The binder covered a surface where short strands, an adjacent helix and nearby loops meet on its target, a C-type lectin-like protein from Testudinoidea, whose sequence here may represent a single domain. All structures and binding effects described here were computed, and none was measured.

Target sequence: MEPVTYFSLCLLGCLICSHSLAAPPLSAGAQAVACPTGWFSFHDTCYRFFYQEKNWMEAEAHCQHQRHGAHLISIQSPGENKMLAHYIKEYHKKNRAVWIGLSDPTEDQGWRWTDNSMLSFTAWEKGQPNNLKANEHCAGSSPDSGFQKWHDYPCEERFSFICKHKP

Starting sequence of the 80-residue minibinder: MSEVEKVFKEAYEVLKKEAKEHGLAAELQGIAVTIPIDENSEYVVLVFYNVEKKIYFLFLGTLSKKGEWKDLDKIEVPIQ

Co-folded model of the target and the binder:
């Protein structure tokens, strides 16, 4: 057992105790959902960032091979989008996009989530999707937006990606 | 105790439980602890582990029923 690990845990406990205010009971609603080892949990959903850059199709296949029902992330609300931005910023150390599960498979601007979720929330950056050279049919979170806005990219571009799984 | 301190105290109890079950620093990839405020909103504490810096990042925000997020605070806790 590492003395530093024990000290750090004790220090966190001492910090909270040293504020010496009457604490209300812990909320009965405090929750954390169990996810497989290596996956981040948020509400009832599990997420995993993969730093290895892949094209969109390879990334989607990678997600599906991780677990049945796993796909590249769908983003359903501003809160989920913001949480994912925090998650990406913490683990992604490159100034490059991150693949999300949004694509235009018929190449007619009929964007859809690969997990078949409803496309109701969007976070396209202003002027996006722009379909440069009629060759951008996959979407990623943009680093210039702090990963809060989406751009379209050629599906053959190679980016890091996030998988999503609802257990 | 302030709301922020109360929320971080609750997150600490979850981390302590996870450390007992899985080893705190080596096995905790990341976790979000949600704590109800009312019918329409909750606190969310995002806990991230940074192996290179040997720290936990804890981000506190509120999330409304409509899915709106507001950042409130951030702390860093050294590991080891």

Each candidate was made from the working design, the highest-ranked sequence at that point, and compared with it. All changes were in the binder, and target residues are identified as such.

The first candidate, N50L/K66I, altered N50 in strand 2, which grazed target E90 and K93, and loop residue K66, which grazed target P78. Under these changes, predicted affinity fell sharply. No reliable complex was obtained. Both changes may have left hydrophobic groups exposed, but such faint contacts did not explain so large a loss.

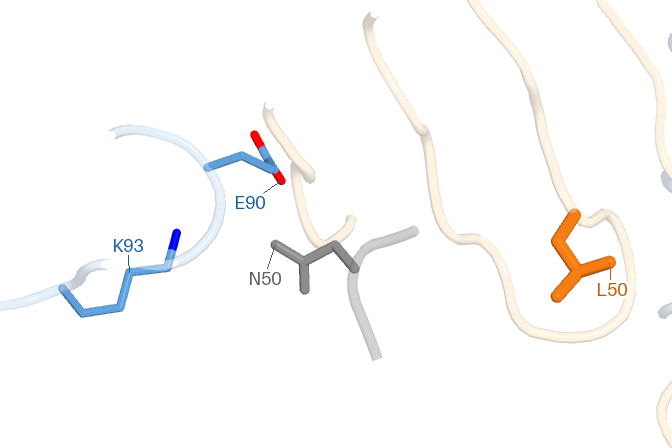
N50L laid onto the earlier pose near target E90 and K93, with the old side chain gray, the new one orange and target residues blue. In every panel, a dashed line is a polar contact in that particular model; the discussion ignores those that don't recur across predictions.

N50Y changed the same asparagine alone, at the fringe of target E90 and K93. When introduced into the binder, it had essentially no effect on predicted binding. The tyrosine hydrogen-bonded to target E90, including its backbone, while the pose shifted and binder helix 1 lost some packing, which may have offset the gain.

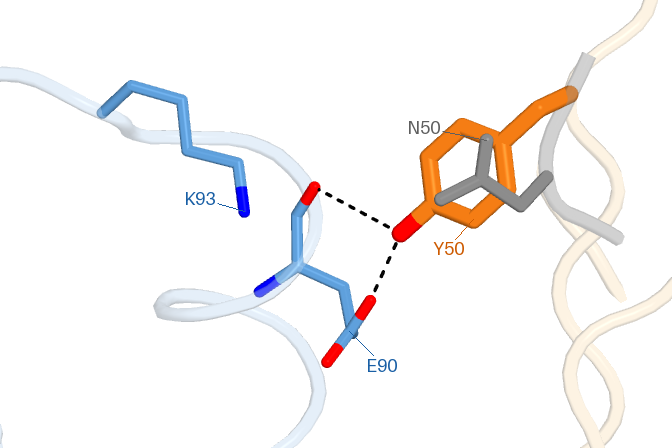
N50Y beside target E90 and K93.

I31F/E42K replaced I31 in strand 1, which rested against target A32, and E42 in strand 2, which packed against and hydrogen-bonded to target H43. Computed affinity showed no real departure from the working design. In a shifted pose, F31 met target A30 and K42 kept a hydrogen bond to target H43, suggesting that this contact did not require a negative charge.

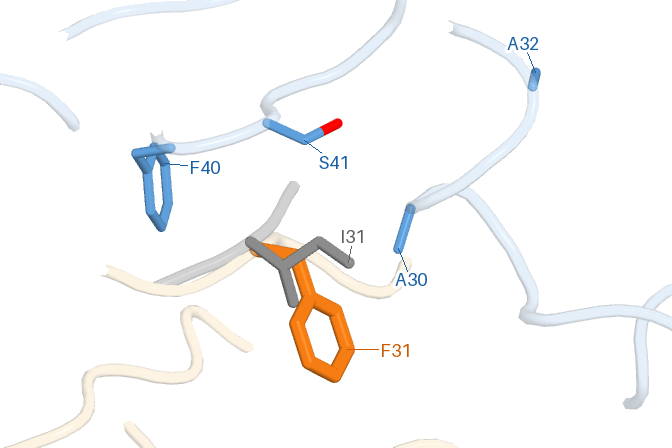
I31F with target A30, A32, F40 and S41.

G67E/W69Y lay in strand 4, where G67 made a backbone hydrogen bond with target G79 and W69 nestled among target F42, G79, K82 and M83. Modelled affinity dropped steeply under this pair, and the binder could not be placed with confidence. Glutamate may have crowded the close backbone approach, or tyrosine may have underfilled the tryptophan site.

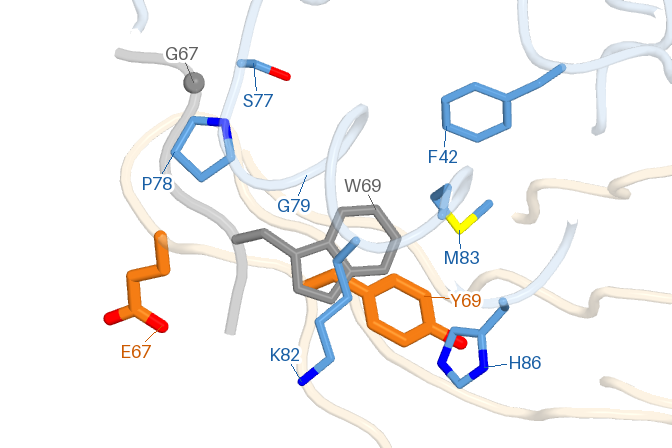
G67E and W69Y with target F42, G79, K82 and M83.

K9M/A32H altered K9 in helix 1, which touched target I16 and A23, and A32 in strand 1, which sat against target F40 and F42 and paired with the backbone of target S41. Together they impaired predicted binding. The pose was uncertain, but histidine was plausibly too bulky for a position so close to the target strand.

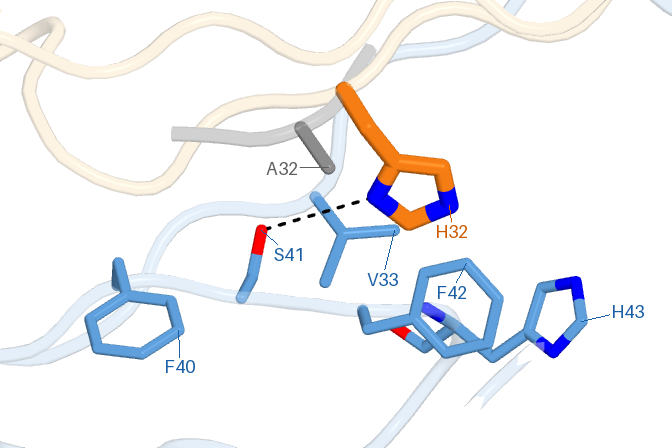
A32H with target F40, S41, F42 and H43.

E10Q/W69S changed E10, which lay against target L26 and hydrogen-bonded to the backbone of target S27, and the tryptophan between target F42 and the target helix. The affinity prediction was a decline from the working design. No dependable pose emerged. Serine probably could not replace the broad indole surface, although its effect was not isolated.

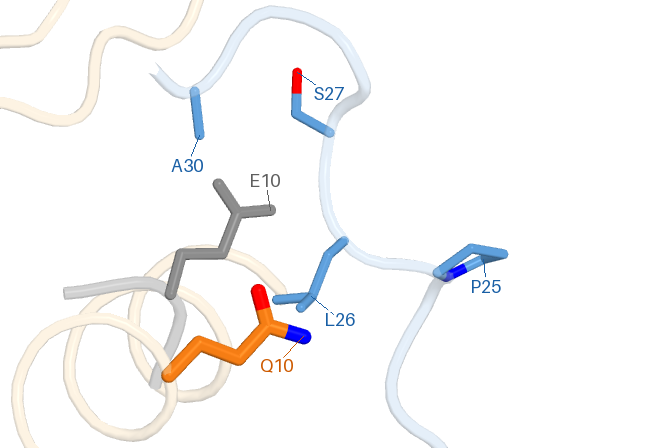
E10Q laid onto the earlier pose near target P25, L26, S27 and A30.

K6F/I79W put aromatic residues at K6 in helix 1, which had no consistent target contact, and loop residue I79, which brushed target V4 and S8. Expected affinity went down. The complex was poorly defined, and the sparse original contacts offered no explanation.

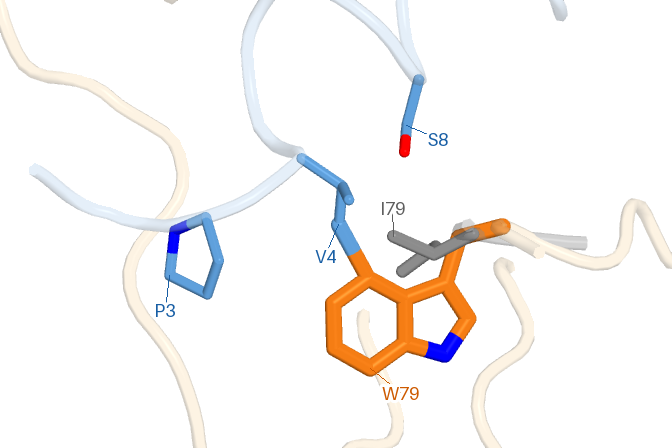
I79W with target P3, V4 and S8.

F57R replaced a strand 3 phenylalanine that lay against target E90. This change greatly improved predicted binding and was carried forward. R57 formed a salt bridge with target E90, and the pose shifted, bringing binder L28 against target Y51 and Y91 while helix 1 gave up some earlier packing. A positive side chain probably suited the carboxylate much better than a nonpolar ring had.

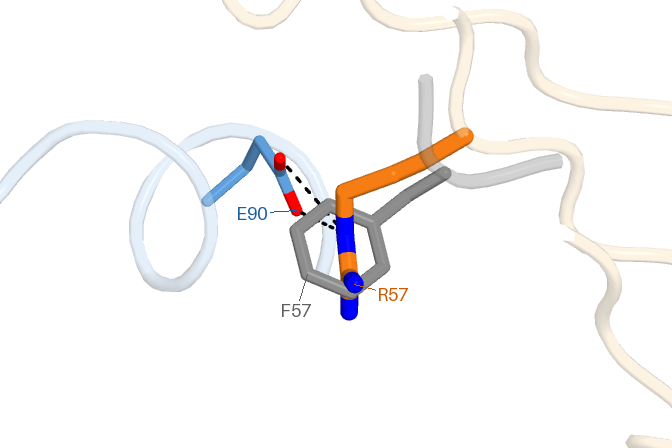
F57R beside target E90.

G30Q/I31L changed neighbours in strand 1: G30 paired with the backbone of target S41, and I31 touched target A32. Predicted affinity held about steady, and the pair was not retained. Both contacts survived, and Q30 also reached target F40 and hydrogen-bonded to target Y91. However, binder L28 slipped away from target Y51 and Y91, so the candidate may simply have traded one set of contacts for another.

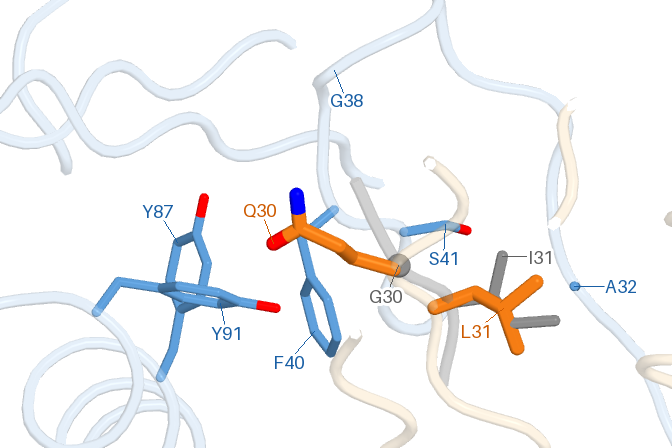
G30Q and I31L with target A32, F40, S41 and Y91.

L28F/F48D altered loop residue L28, which contacted target F49, Y51 and Y91, and F48 in strand 2, which sat among target F40, H86, Y87, E90 and Y91. Computed affinity fell far below that of the working design, with no credible pose. Aspartate would be poorly accommodated among aromatic rings and beside a glutamate, though the larger residue at position 28 may also have contributed.

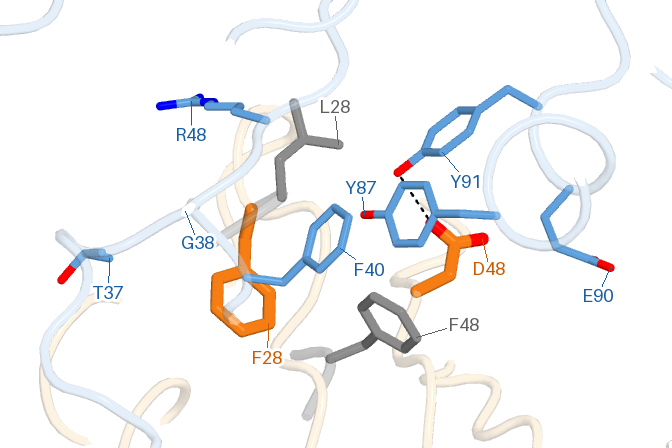
L28F and F48D with target F40, R48, Y87, E90 and Y91.

K16T/A32P combined a helix 1 position lacking steady target contact with the alanine adjoining target F40, S41 and F42. Under these changes, modelled affinity decreased markedly. The binding mode was unresolved. Proline lacks an amide hydrogen and distorts strands, so it probably disrupted the backbone pairing with target S41.

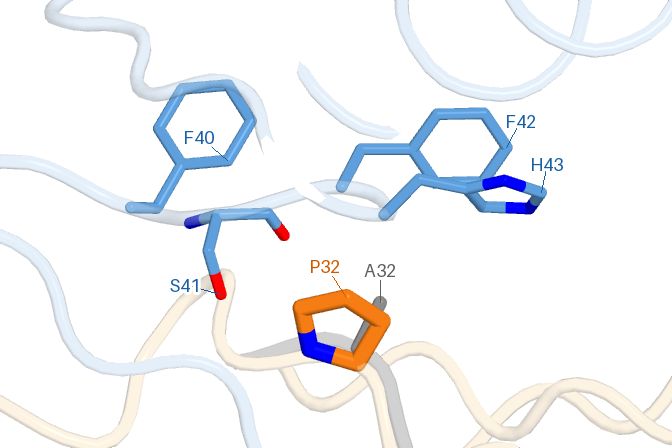
A32P with target F40, S41, F42 and H43.

V33I/T34F lay in strand 1, where V33 skimmed target A30, Q31 and A32, and T34 paired with the backbone of target Q31. The pair improved predicted binding and joined F57R in the working design. In the shifted pose, F34 packed against target F42 and H43 and paired with the backbone of target G29, while I33 remained peripheral and binder E42 lost its hydrogen bond to target H43. The added aromatic packing was a plausible cause, but neither change was tested alone.

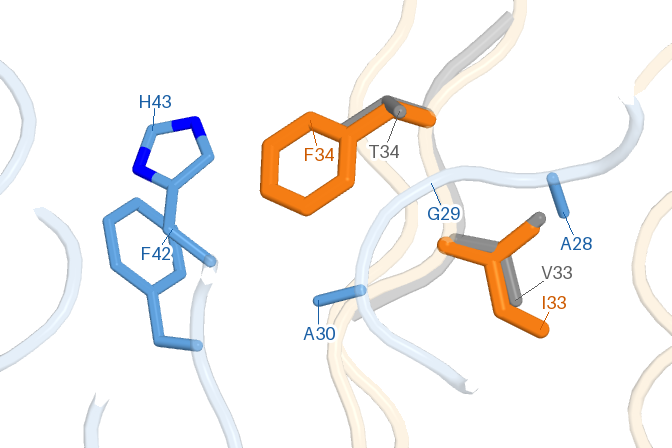
V33I and T34F, with the old binder laid onto the new pose, near target G29, A30, F42 and H43.

E18N/F48M changed E18 in helix 1, which made no lasting target contact, and the phenylalanine between target F40 and the target helix. The computed result was a decline in affinity. N18 stayed clear of the target, and M48 kept the helix contacts but no longer reached target F40. A flexible methionine may have filled this site less well than a flat ring, despite a new hydrogen bond from binder N50 to target E90.

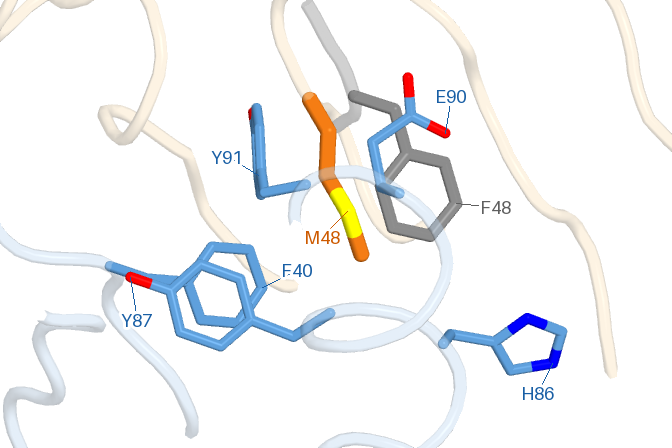
F48M, with the old binder laid onto the new pose, among target F40, H86, Y87, E90 and Y91.

L46F/W69Q altered L46 in strand 2, which touched target F42, M83 and H86, and W69, which shared target F42 and M83 with it. Expected affinity went down sharply. No trustworthy pose remained. Phenylalanine may have overfilled one part of this hydrophobic patch while glutamine left another uncovered.

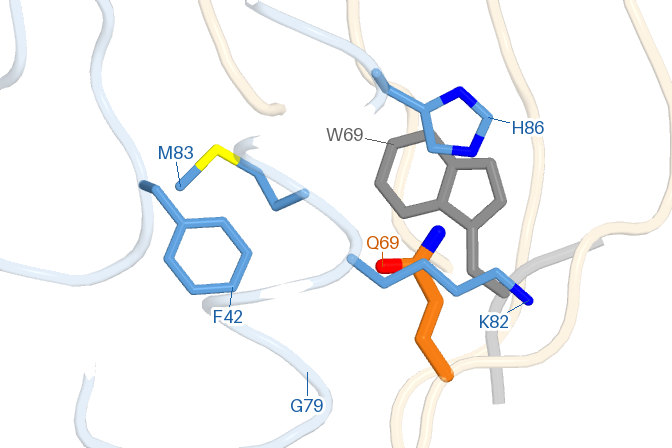
W69Q with target F42, G79, K82, M83 and H86.

Y49T/L63E replaced Y49 in strand 2, whose backbone hydrogen-bonded to target Y91, and L63 in strand 3, which only just reached target G79. Once introduced, the pair strongly improved predicted binding, and both changes were kept. T49 preserved the backbone bond, and E63 gained a hydrogen bond to target H43. Binder L46 also reached target F40, while binder W69 lost target M83. A polar partner for the histidine may have helped, although the threonine's contribution could not be separated.

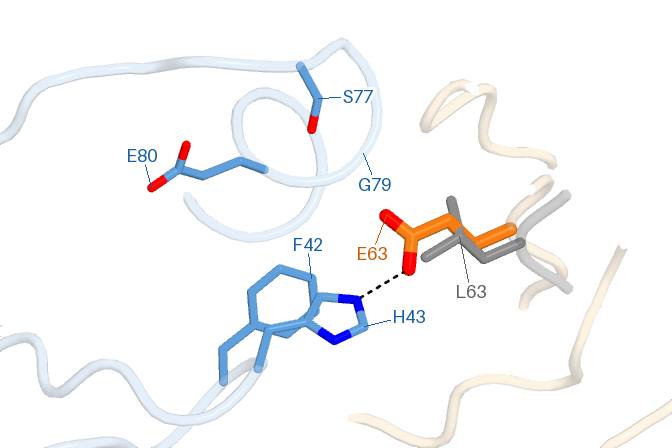
L63E with target F42, H43, S77, G79 and E80.

Q29F/F59L changed loop residue Q29, which lay against target G38, and F59 in strand 3, which lay against target H86. Modelled affinity showed a large decline from the working design. The F29 backbone hydrogen-bonded to target Y91 and L59 still touched target H86, but the pose shifted and binder L28 lost target R48. A disturbed loop or poorer coverage of the histidine was possible, though the contacts did not account for the size of the loss.

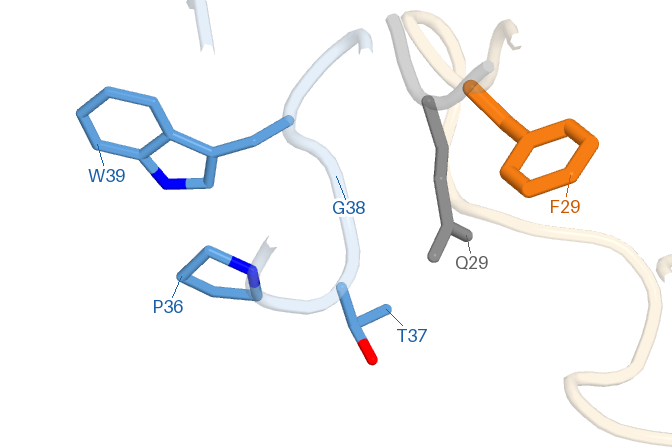
Q29F with target P36, T37, G38 and W39.

F48I/E63L replaced the ring between target F40 and the target helix, along with the glutamate bonded to target H43. Under this pair, predicted affinity dropped a long way. I48 kept the helix contacts but lost target F40, as methionine had, and L63 merely brushed target H43. The pose shifted, and the binder loop at positions 27–29 exchanged partners. Losing both aromatic packing and the histidine bond probably outweighed the loop's new hydrogen bonds.

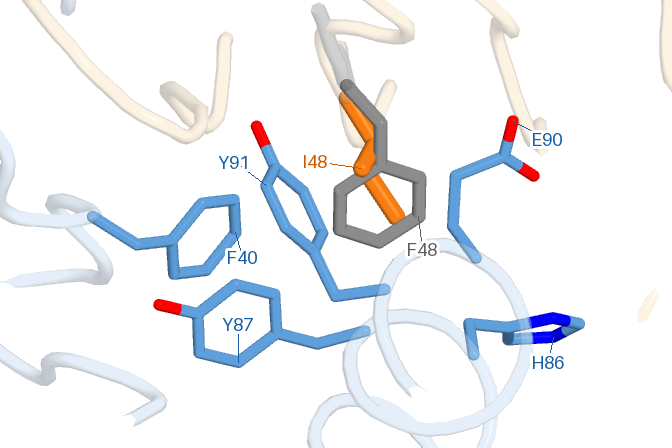
F48I with target F40, H86, Y87, E90 and Y91.

E10N/W69E altered E10, by then without steady target contact, and W69, which rested on target F42, G79 and K82. These changes severely impaired predicted binding and left no reliable pose. Although target K82 offered a complementary charge, glutamate probably could not make up for the lost packing of the indole.

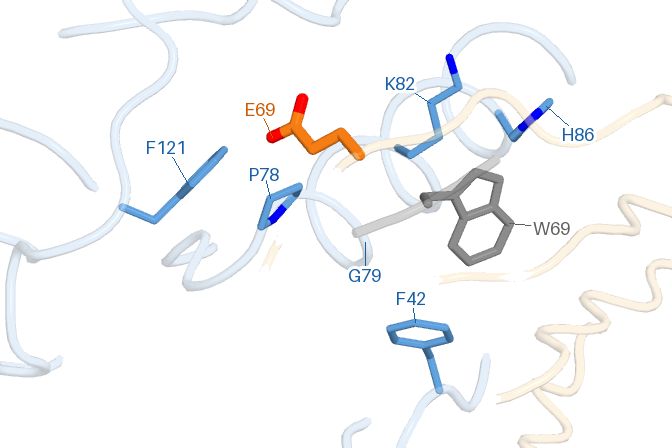
W69E laid onto the earlier pose near target F42, G79, K82 and H86.

The best design overall carried V33I/T34F/Y49T/F57R/L63E. It ranked far above the start in predicted binding, and its interface was modelled with confidence.

Final sequence: MSEVEKVFKEAYEVLKKEAKEHGLAAELQGIAIFIPIDENSEYVVLVFTNVEKKIYRLFLGTESKKGEWKDLDKIEVPIQ

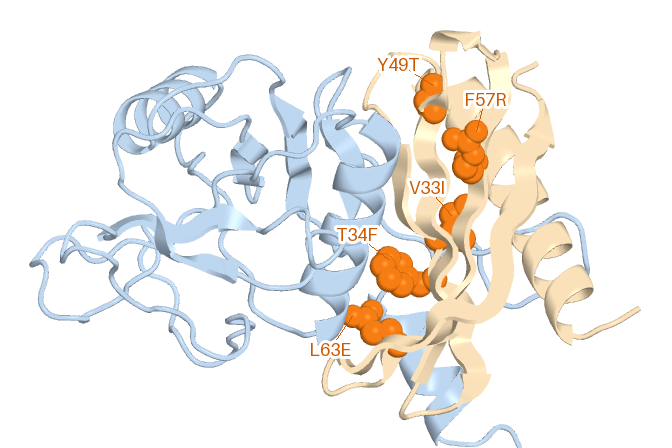
The whole final complex, with the target pale blue, the binder pale orange and the side chains that differ from the start as orange spheres.

Overall, the predictions favored a binder that paired a strand with the target backbone and covered the neighbouring aromatic surface. Binder G30 and A32 bonded to the backbone of target S41, and position 32 appeared to need a small residue compatible with a strand. Binder F34, L46 and W69 gathered around target F42, binder F48 bridged target F40 and the helix, and binder L28 covered target F49, Y51 and Y91. The preferred design held aromatic rings at positions 34, 48, 59 and 69, leucines at 28 and 46, and glycine at 67, where the backbone approached target G79.

Around this core, the predictions favored complementary polar groups. Arginine at position 57, facing target E90, was the only gain traced to a single change, while glutamate at 63, facing target H43, was favored together with threonine at 49. They disfavored candidates with histidine or proline at 32, a nonaromatic residue at 48, or a smaller replacement for W69, although each of those changes was tested alongside another.